Student: The target is a CoA-binding protein from Betaproteobacteria bacterium: MRTPTQMPTQLRLVPGQRIAVVGLSAKPDRPSYDVSRAMQRFGFEIVPVNPNFAGDDILGVRCVASVMDIVGAVDIVDCFRKSMDMPSVAREVVRMSPLPQVLWMQLGVASAEAREIAQATGIAVVEDQCIKIAYMNQQ

The starting nanobody, numbered sequentially along its chain, is: EVQLVESGGGLVQTGGSLRLSCTASGSISSINIMGWYRQVPGTQYELVAGIFRSGSIIYEDSVKGRFTISRDNAKNTLYLQMNSLKPEDTGMYYCAGSVPGRSGLSWGQGTQVTVSS

Computed backbone of the complex, before any changes:
């Protein structure tokens, strides 16, 4: 049984956690690629989610079109989408089974509506932060 | 506490093979990720191959088709079979894993792989 209560460790990043990266670009010079490659080097499992690259391999993993296409549990949904797109993403995320622990909006990404959608189901929300920097600061 | 000990490195000619082993002092079934990393002096560690708790396996592009990672949970051992070795595969190879109670990866001491032309 999942509880809606988030313990202090809800923002703790632990190697081996599975991260669905929404808006992950296949282009190596893009922030979504650079950050995700760094997280993979730190030991996180990356699942690329981007309809523009669905079916292609990104960082050695087959990219899917939607978080709804992912098989198995995801711990974190990490988003490199425009803030205006985030409510739509959050509506998909709250339909995942099981629910992820965190919806993470990267630097420059924040949406009160997306936050409210996710928080209503007990998902923790991070806005406007780089997950790579957050992990490095946690060390 | 889990300790990781690598073995199987050595000197081998181009085109040769080596099998690396990494034995954990505790149960590896509780480890979230286990992987092989390598380092060329003066550079960052590169993830060569990894097995995640989900069962997913990843390989660095330059080793795909030549290297095979595997895990034997009963023996608490992670393997890296390295075939068709090239001089650019030369480096220090480390076993690493995420263990309970640690916020980062735990690392073995490394095993040297040297591929001569």

Tutor: All structures and outcomes here are computed predictions, with no binding measurements behind them.

Student: The first step pairs Ile58Leu in CDR2 with Arg102Pro in CDR3. Ile58 rests against the target's Gln40, and Arg102 grazes its Val14. What happens?

Tutor: The pair ranks lower, so the starting design remains our reference. Leu58 still meets Gln40, and Pro102 makes a backbone hydrogen bond to target Arg12, but binder Ser103 loses its backbone bonds to target Tyr135 and Gln139. Proline may constrain the loop awkwardly, though neither mutation is isolated.

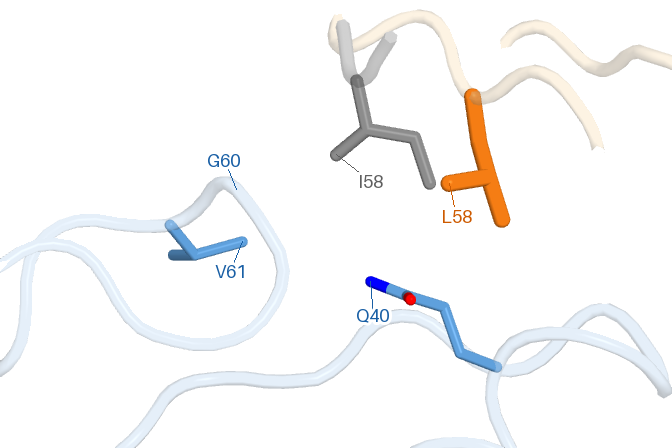
Ile58Leu near target Gln40, Gly60 and Val61, with old side chains gray, new ones orange and target residues blue. In every panel, a dashed line is a polar contact in that particular model; only those that persist from model to model count as bonds in the text.

Student: What about Arg102Ser alone, replacing that arginine at the edge of target Val14?

Tutor: It ranks higher and becomes the reference. Ser102 only brushes target Val14 and Pro15, so contacts don't explain the gain. Perhaps a long, charged side chain costs something here without contributing much.

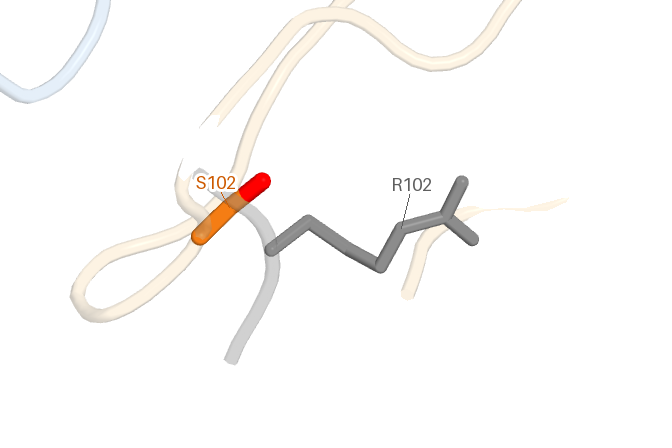
Arg102Ser, with no target residue near enough to draw.

Student: Next is Leu105Phe in CDR3, where leucine lies against the target's Pro15 and Phe42.

Tutor: Predicted affinity is much lower. Phe105 keeps Pro15 but loses Phe42. Both side chains are hydrophobic, so the rigid ring probably fits this spot less well than leucine.

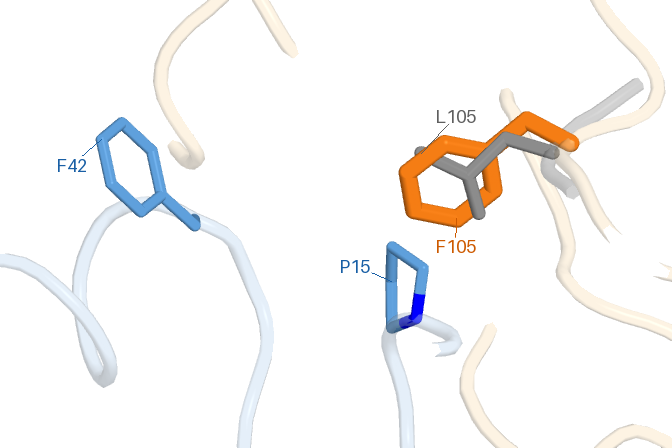
Leu105Phe by target Pro15 and Phe42, with the old binder overlaid on the new pose.

Student: And Ile33Phe in CDR1 with Ser98Val in CDR3? Ile33 touches target Gly43, while Ser98 sits against target Pro15 and hydrogen-bonds to its backbone.

Tutor: The calculation disfavors them. Phe33 stays on Gly43 and Val98 on Pro15, but valine cannot make serine's hydrogen bond, and binder Ser103 again loses its backbone bonds. Extra bulk at either position could be responsible.

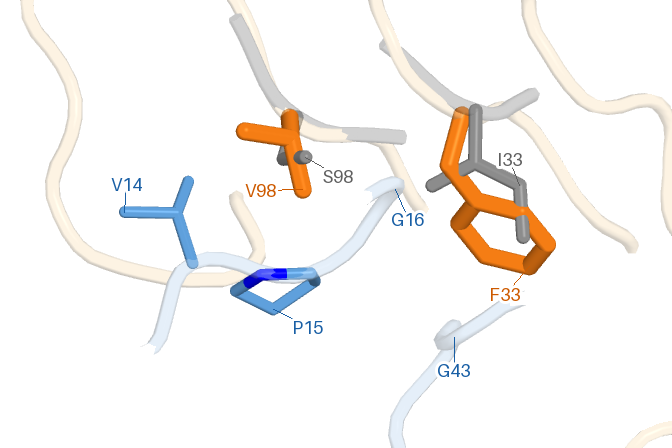
Ser98Val and Ile33Phe near target Val14, Pro15, Gly16 and Gly43.

Student: How does Leu105Gln fare, in place of the leucine on target Pro15 and Phe42?

Tutor: It is predicted to destabilize the complex greatly. Gln105 retains only Pro15, and the pose shifts. Binder Tyr37 loses its hydrogen bond to the backbone of target Arg41, and Ser103's bonds go too. A polar amide seems a poor partner for this nonpolar patch.

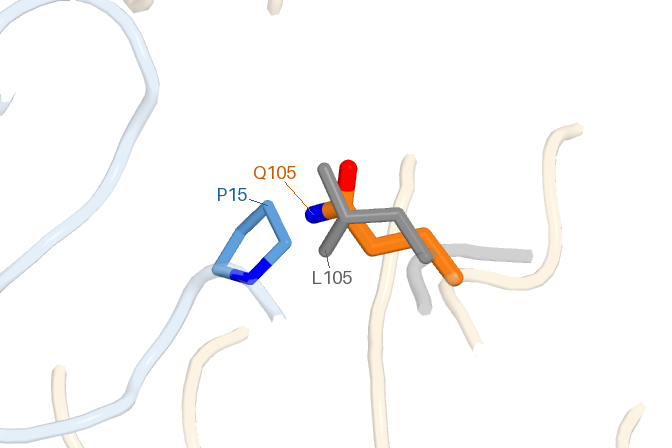
Leu105Gln by target Pro15, with the old binder overlaid on the new pose.

Student: Now Ile31Phe in CDR1 with Ser98Ala. Ile31 has no consistent target contact, and Ser98 has its hydrogen bond to target Pro15.

Tutor: This pair is favored, and it joins Ser102 in the reference. Phe31 makes no regular contact either, while Ala98 rests on Pro15 without the hydrogen bond, which is apparently dispensable. Binder Glu46 gains a salt bridge with target Arg41, and binder Gln44 packs against that arginine. Binder Ile58 moves from target Gln40 to Val61, and Leu105 leaves Pro15. Either mutation could drive this resettling.

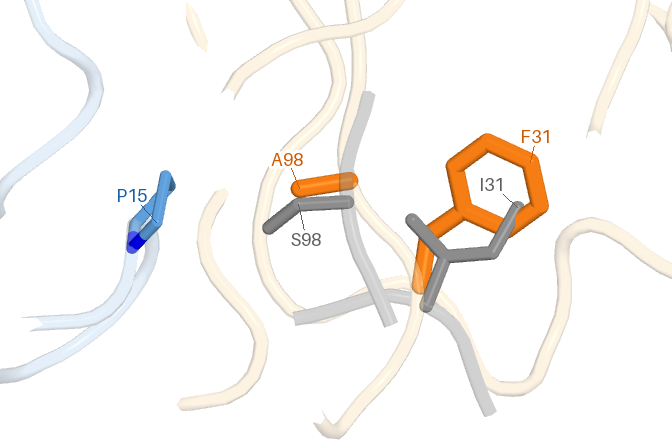
Ser98Ala and Ile31Phe, with target Pro15.

Student: Binder Leu105 now lies on target Phe42 and Gly43. What does Leu105Tyr do?

Tutor: It ranks far lower, and the prediction cannot place the binder reliably. There are no contacts to interpret, but as with phenylalanine, the ring may be too bulky.

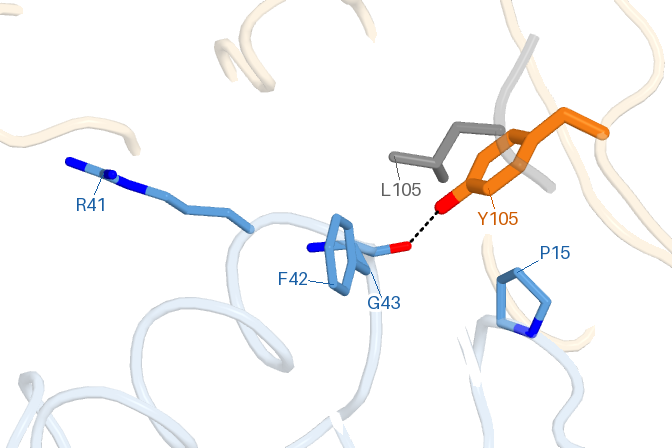
Leu105Tyr with target Pro15, Arg41, Phe42 and Gly43.

Student: What about Ile33Tyr? That isoleucine currently covers target Pro15 and Gly16.

Tutor: The ranking is essentially unchanged, so the reference keeps Ile33. Tyr33 lies on target Gly43 instead, and binder Phe52 picks up target Gly16 and Gly43. Meanwhile the Glu46 salt bridge disappears, as does binder Ser54's hydrogen bond to target Glu45. Gains and losses may simply cancel.

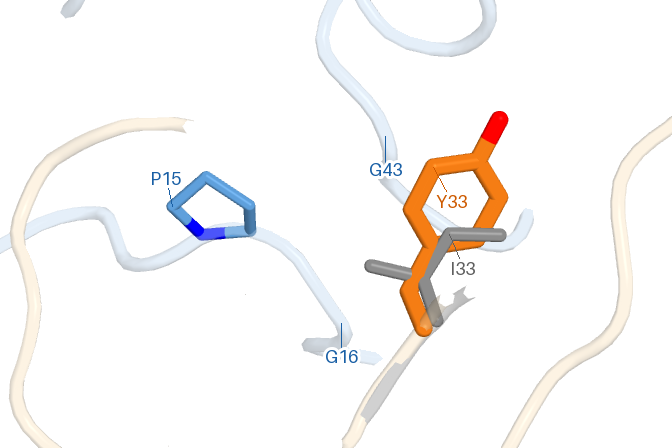
Ile33Tyr near target Pro15, Gly16 and Gly43.

Student: The next step combines Phe52Asn in CDR2 with Gly104Asp in CDR3. Phe52 leans on target Phe44 and Glu45; Gly104 skims target Pro15, Tyr135 and Gln139.

Tutor: The calculation strongly disfavors this and finds no dependable pose. Losing the ring's packing surface could be the cause, as could putting a charged side chain where glycine had none.

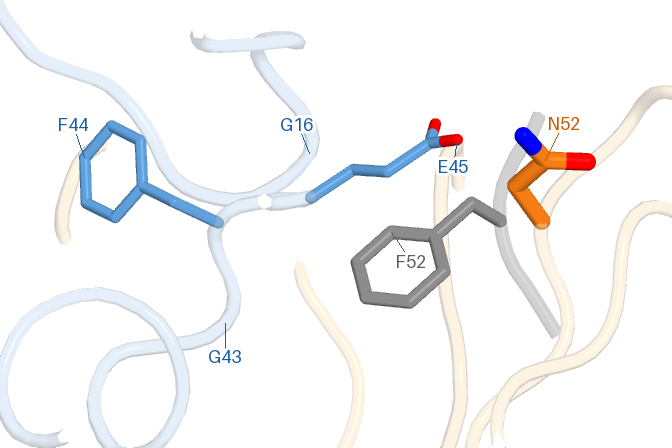
Phe52Asn superimposed on the earlier pose, near target Gly16, Gly43, Phe44 and Glu45.

Student: And Ser102Ile with Ser103Thr? Ser102 brushes target Val14 and Pro15, and Ser103's backbone bonds to target Tyr135 and Gln139.

Tutor: Predicted affinity is lower. Ile102 hardly touches the target, while Thr103 keeps both bonds and adds contact with target Arg12. Farther away, binder Lys64 loses a hydrogen bond to the backbone of target Gly60, and Ile58 returns from Val61 to Gln40. The branched side chains may nudge the binder's seating.

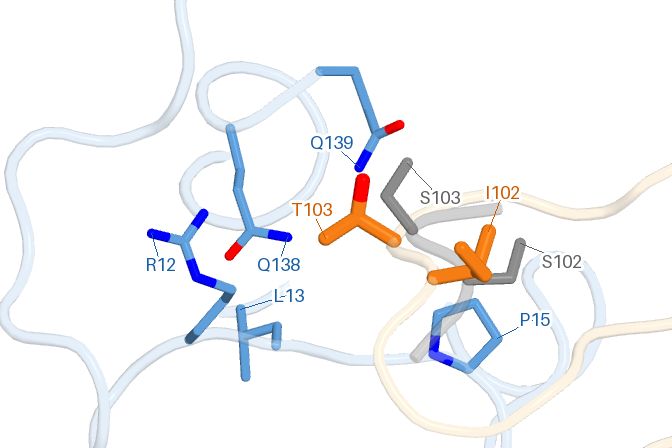
Ser103Thr and Ser102Ile near target Arg12, Leu13, Pro15, Gln138 and Gln139.

Student: Consider Asn32Arg in CDR1 with Phe52Tyr. Asn32 grazes target Pro15 and Gly16, and Phe52 rests on target Phe44 and Glu45.

Tutor: They rank about level with the reference, which stays as it is. Arg32 settles on Gly16. Tyr52 preserves the ring's packing and adds a hydrogen bond to Phe44's backbone. Losing binder Gln44 and Glu46's contacts with target Arg41 may offset those additions.

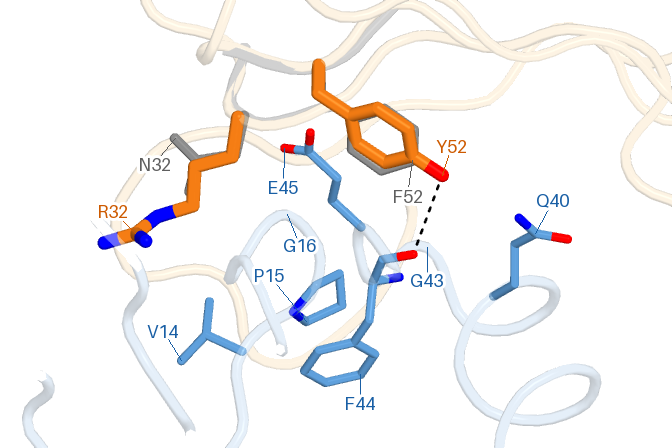
Phe52Tyr and Asn32Arg near target Pro15, Gly16, Phe44 and Glu45.

Student: What if Phe52His alone replaces that ring on target Phe44 and Glu45?

Tutor: The design ranks much lower. His52 keeps Glu45 but loses Phe44, and the binder's Glu46 salt bridge also goes. Together with the asparagine and tyrosine variants, this suggests the site needs a larger, less polar ring than histidine offers.

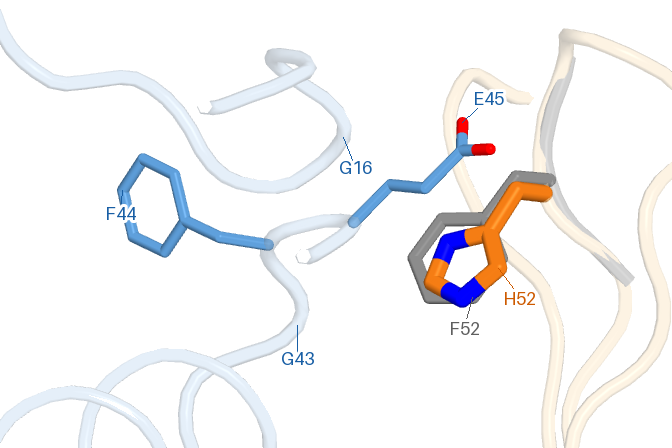
Phe52His near target Gly16, Gly43, Phe44 and Glu45.

Student: How about Gly104Asp with Leu105Ile? Gly104 lightly touches target Pro15, Tyr135 and Gln139, and Leu105 sits on target Phe42 and Gly43.

Tutor: These are predicted to destabilize the complex. Asp104 forms a salt bridge with target Arg12, but the pose shifts, Ile105 lies on Pro15 instead, and binder Tyr37 and Gln44 stop packing against target Arg41. The new charge pair seems not to repay the rearrangement, whichever mutation causes it.

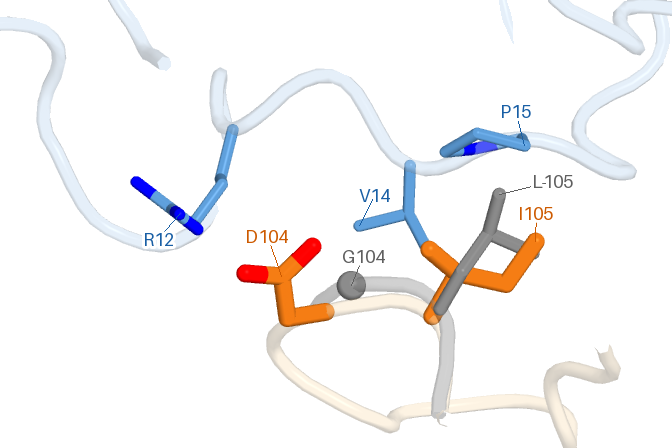
Leu105Ile and Gly104Asp near target Arg12, Val14 and Pro15, with the old binder overlaid on the new pose.

Student: Then Ser103Ala with Leu105Arg? Ser103 holds target Tyr135 and Gln139 through its backbone, and Leu105 covers target Phe42 and Gly43.

Tutor: Predicted affinity is far lower, with no trustworthy pose. Alanine could in principle keep backbone bonds, so a charge on the nonpolar patch is the likelier cause, though it isn't tested alone.

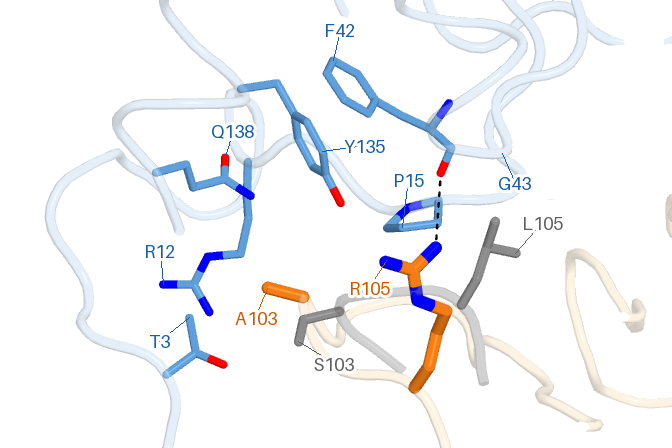
Ser103Ala and Leu105Arg near target Arg12, Pro15, Phe42, Gly43 and Tyr135.

Student: And Tyr59Gln in CDR2 with Leu105Lys? Tyr59 just reaches target Gly60, while Leu105 contacts target Phe42 and Gly43.

Tutor: This pair is heavily disfavored, and the binder's placement is again uncertain. Tyr59Gln may contribute, but lysine fits the pattern that every design replacing Leu105 ranks lower.

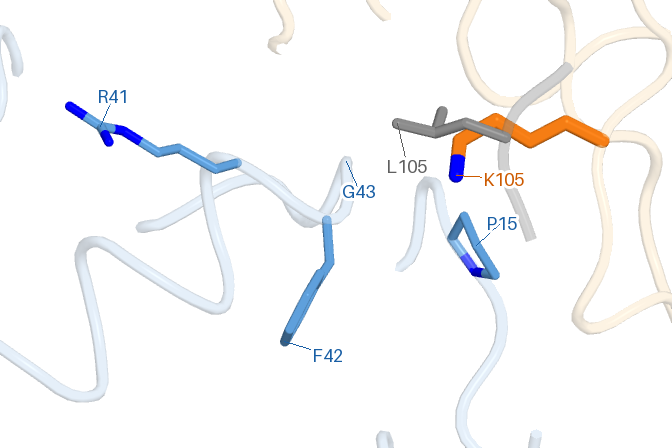
Leu105Lys with target Pro15, Arg41, Phe42 and Gly43.

Student: Which design comes out best overall?

Tutor: The one carrying Ile31Phe, Ser98Ala and Arg102Ser. It ranks far above the start, and its interface is predicted with confidence: EVQLVESGGGLVQTGGSLRLSCTASGSISSFNIMGWYRQVPGTQYELVAGIFRSGSIIYEDSVKGRFTISRDNAKNTLYLQMNSLKPEDTGMYYCAGAVPGSSGLSWGQGTQVTVSS

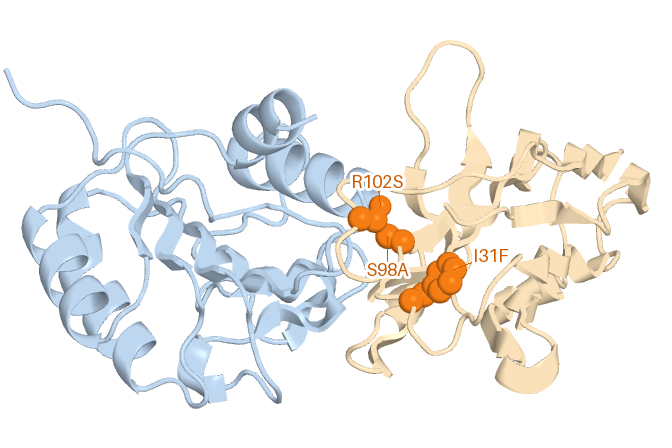
The final complex, with the target pale blue, the binder pale orange and side chains that differ from the start as orange spheres.

Student: So what does this target want from a binder?

Tutor: The predictions most clearly favor leucine at binder position 105, against target Phe42 and Gly43, and a large aromatic at 52, against target Phe44 and Glu45. Phenylalanine serves there, and tyrosine appears tolerated. They also favor serine at 102 and alanine at 98 beside target Pro15, the latter seen only together with Phe31. Position 33 accepts isoleucine or tyrosine.

Around this core, the favored design holds target Arg41 with framework Tyr37, Gln44 and Glu46, and target Glu45 with the hydroxyls of Ser54 and Ser56. Binder Leu47 and Ile58 pack against target Gln40 and Val61 respectively, Lys64 forms a salt bridge with target Asp57, and Ser103's backbone bonds to target Tyr135 and Gln139. Most of these positions are never varied, so their importance is inferred from contacts.

The predictions argue against rings, polar groups or charges at 105, against smaller polar residues at 52, and against gaining a local contact at the expense of the wider interface.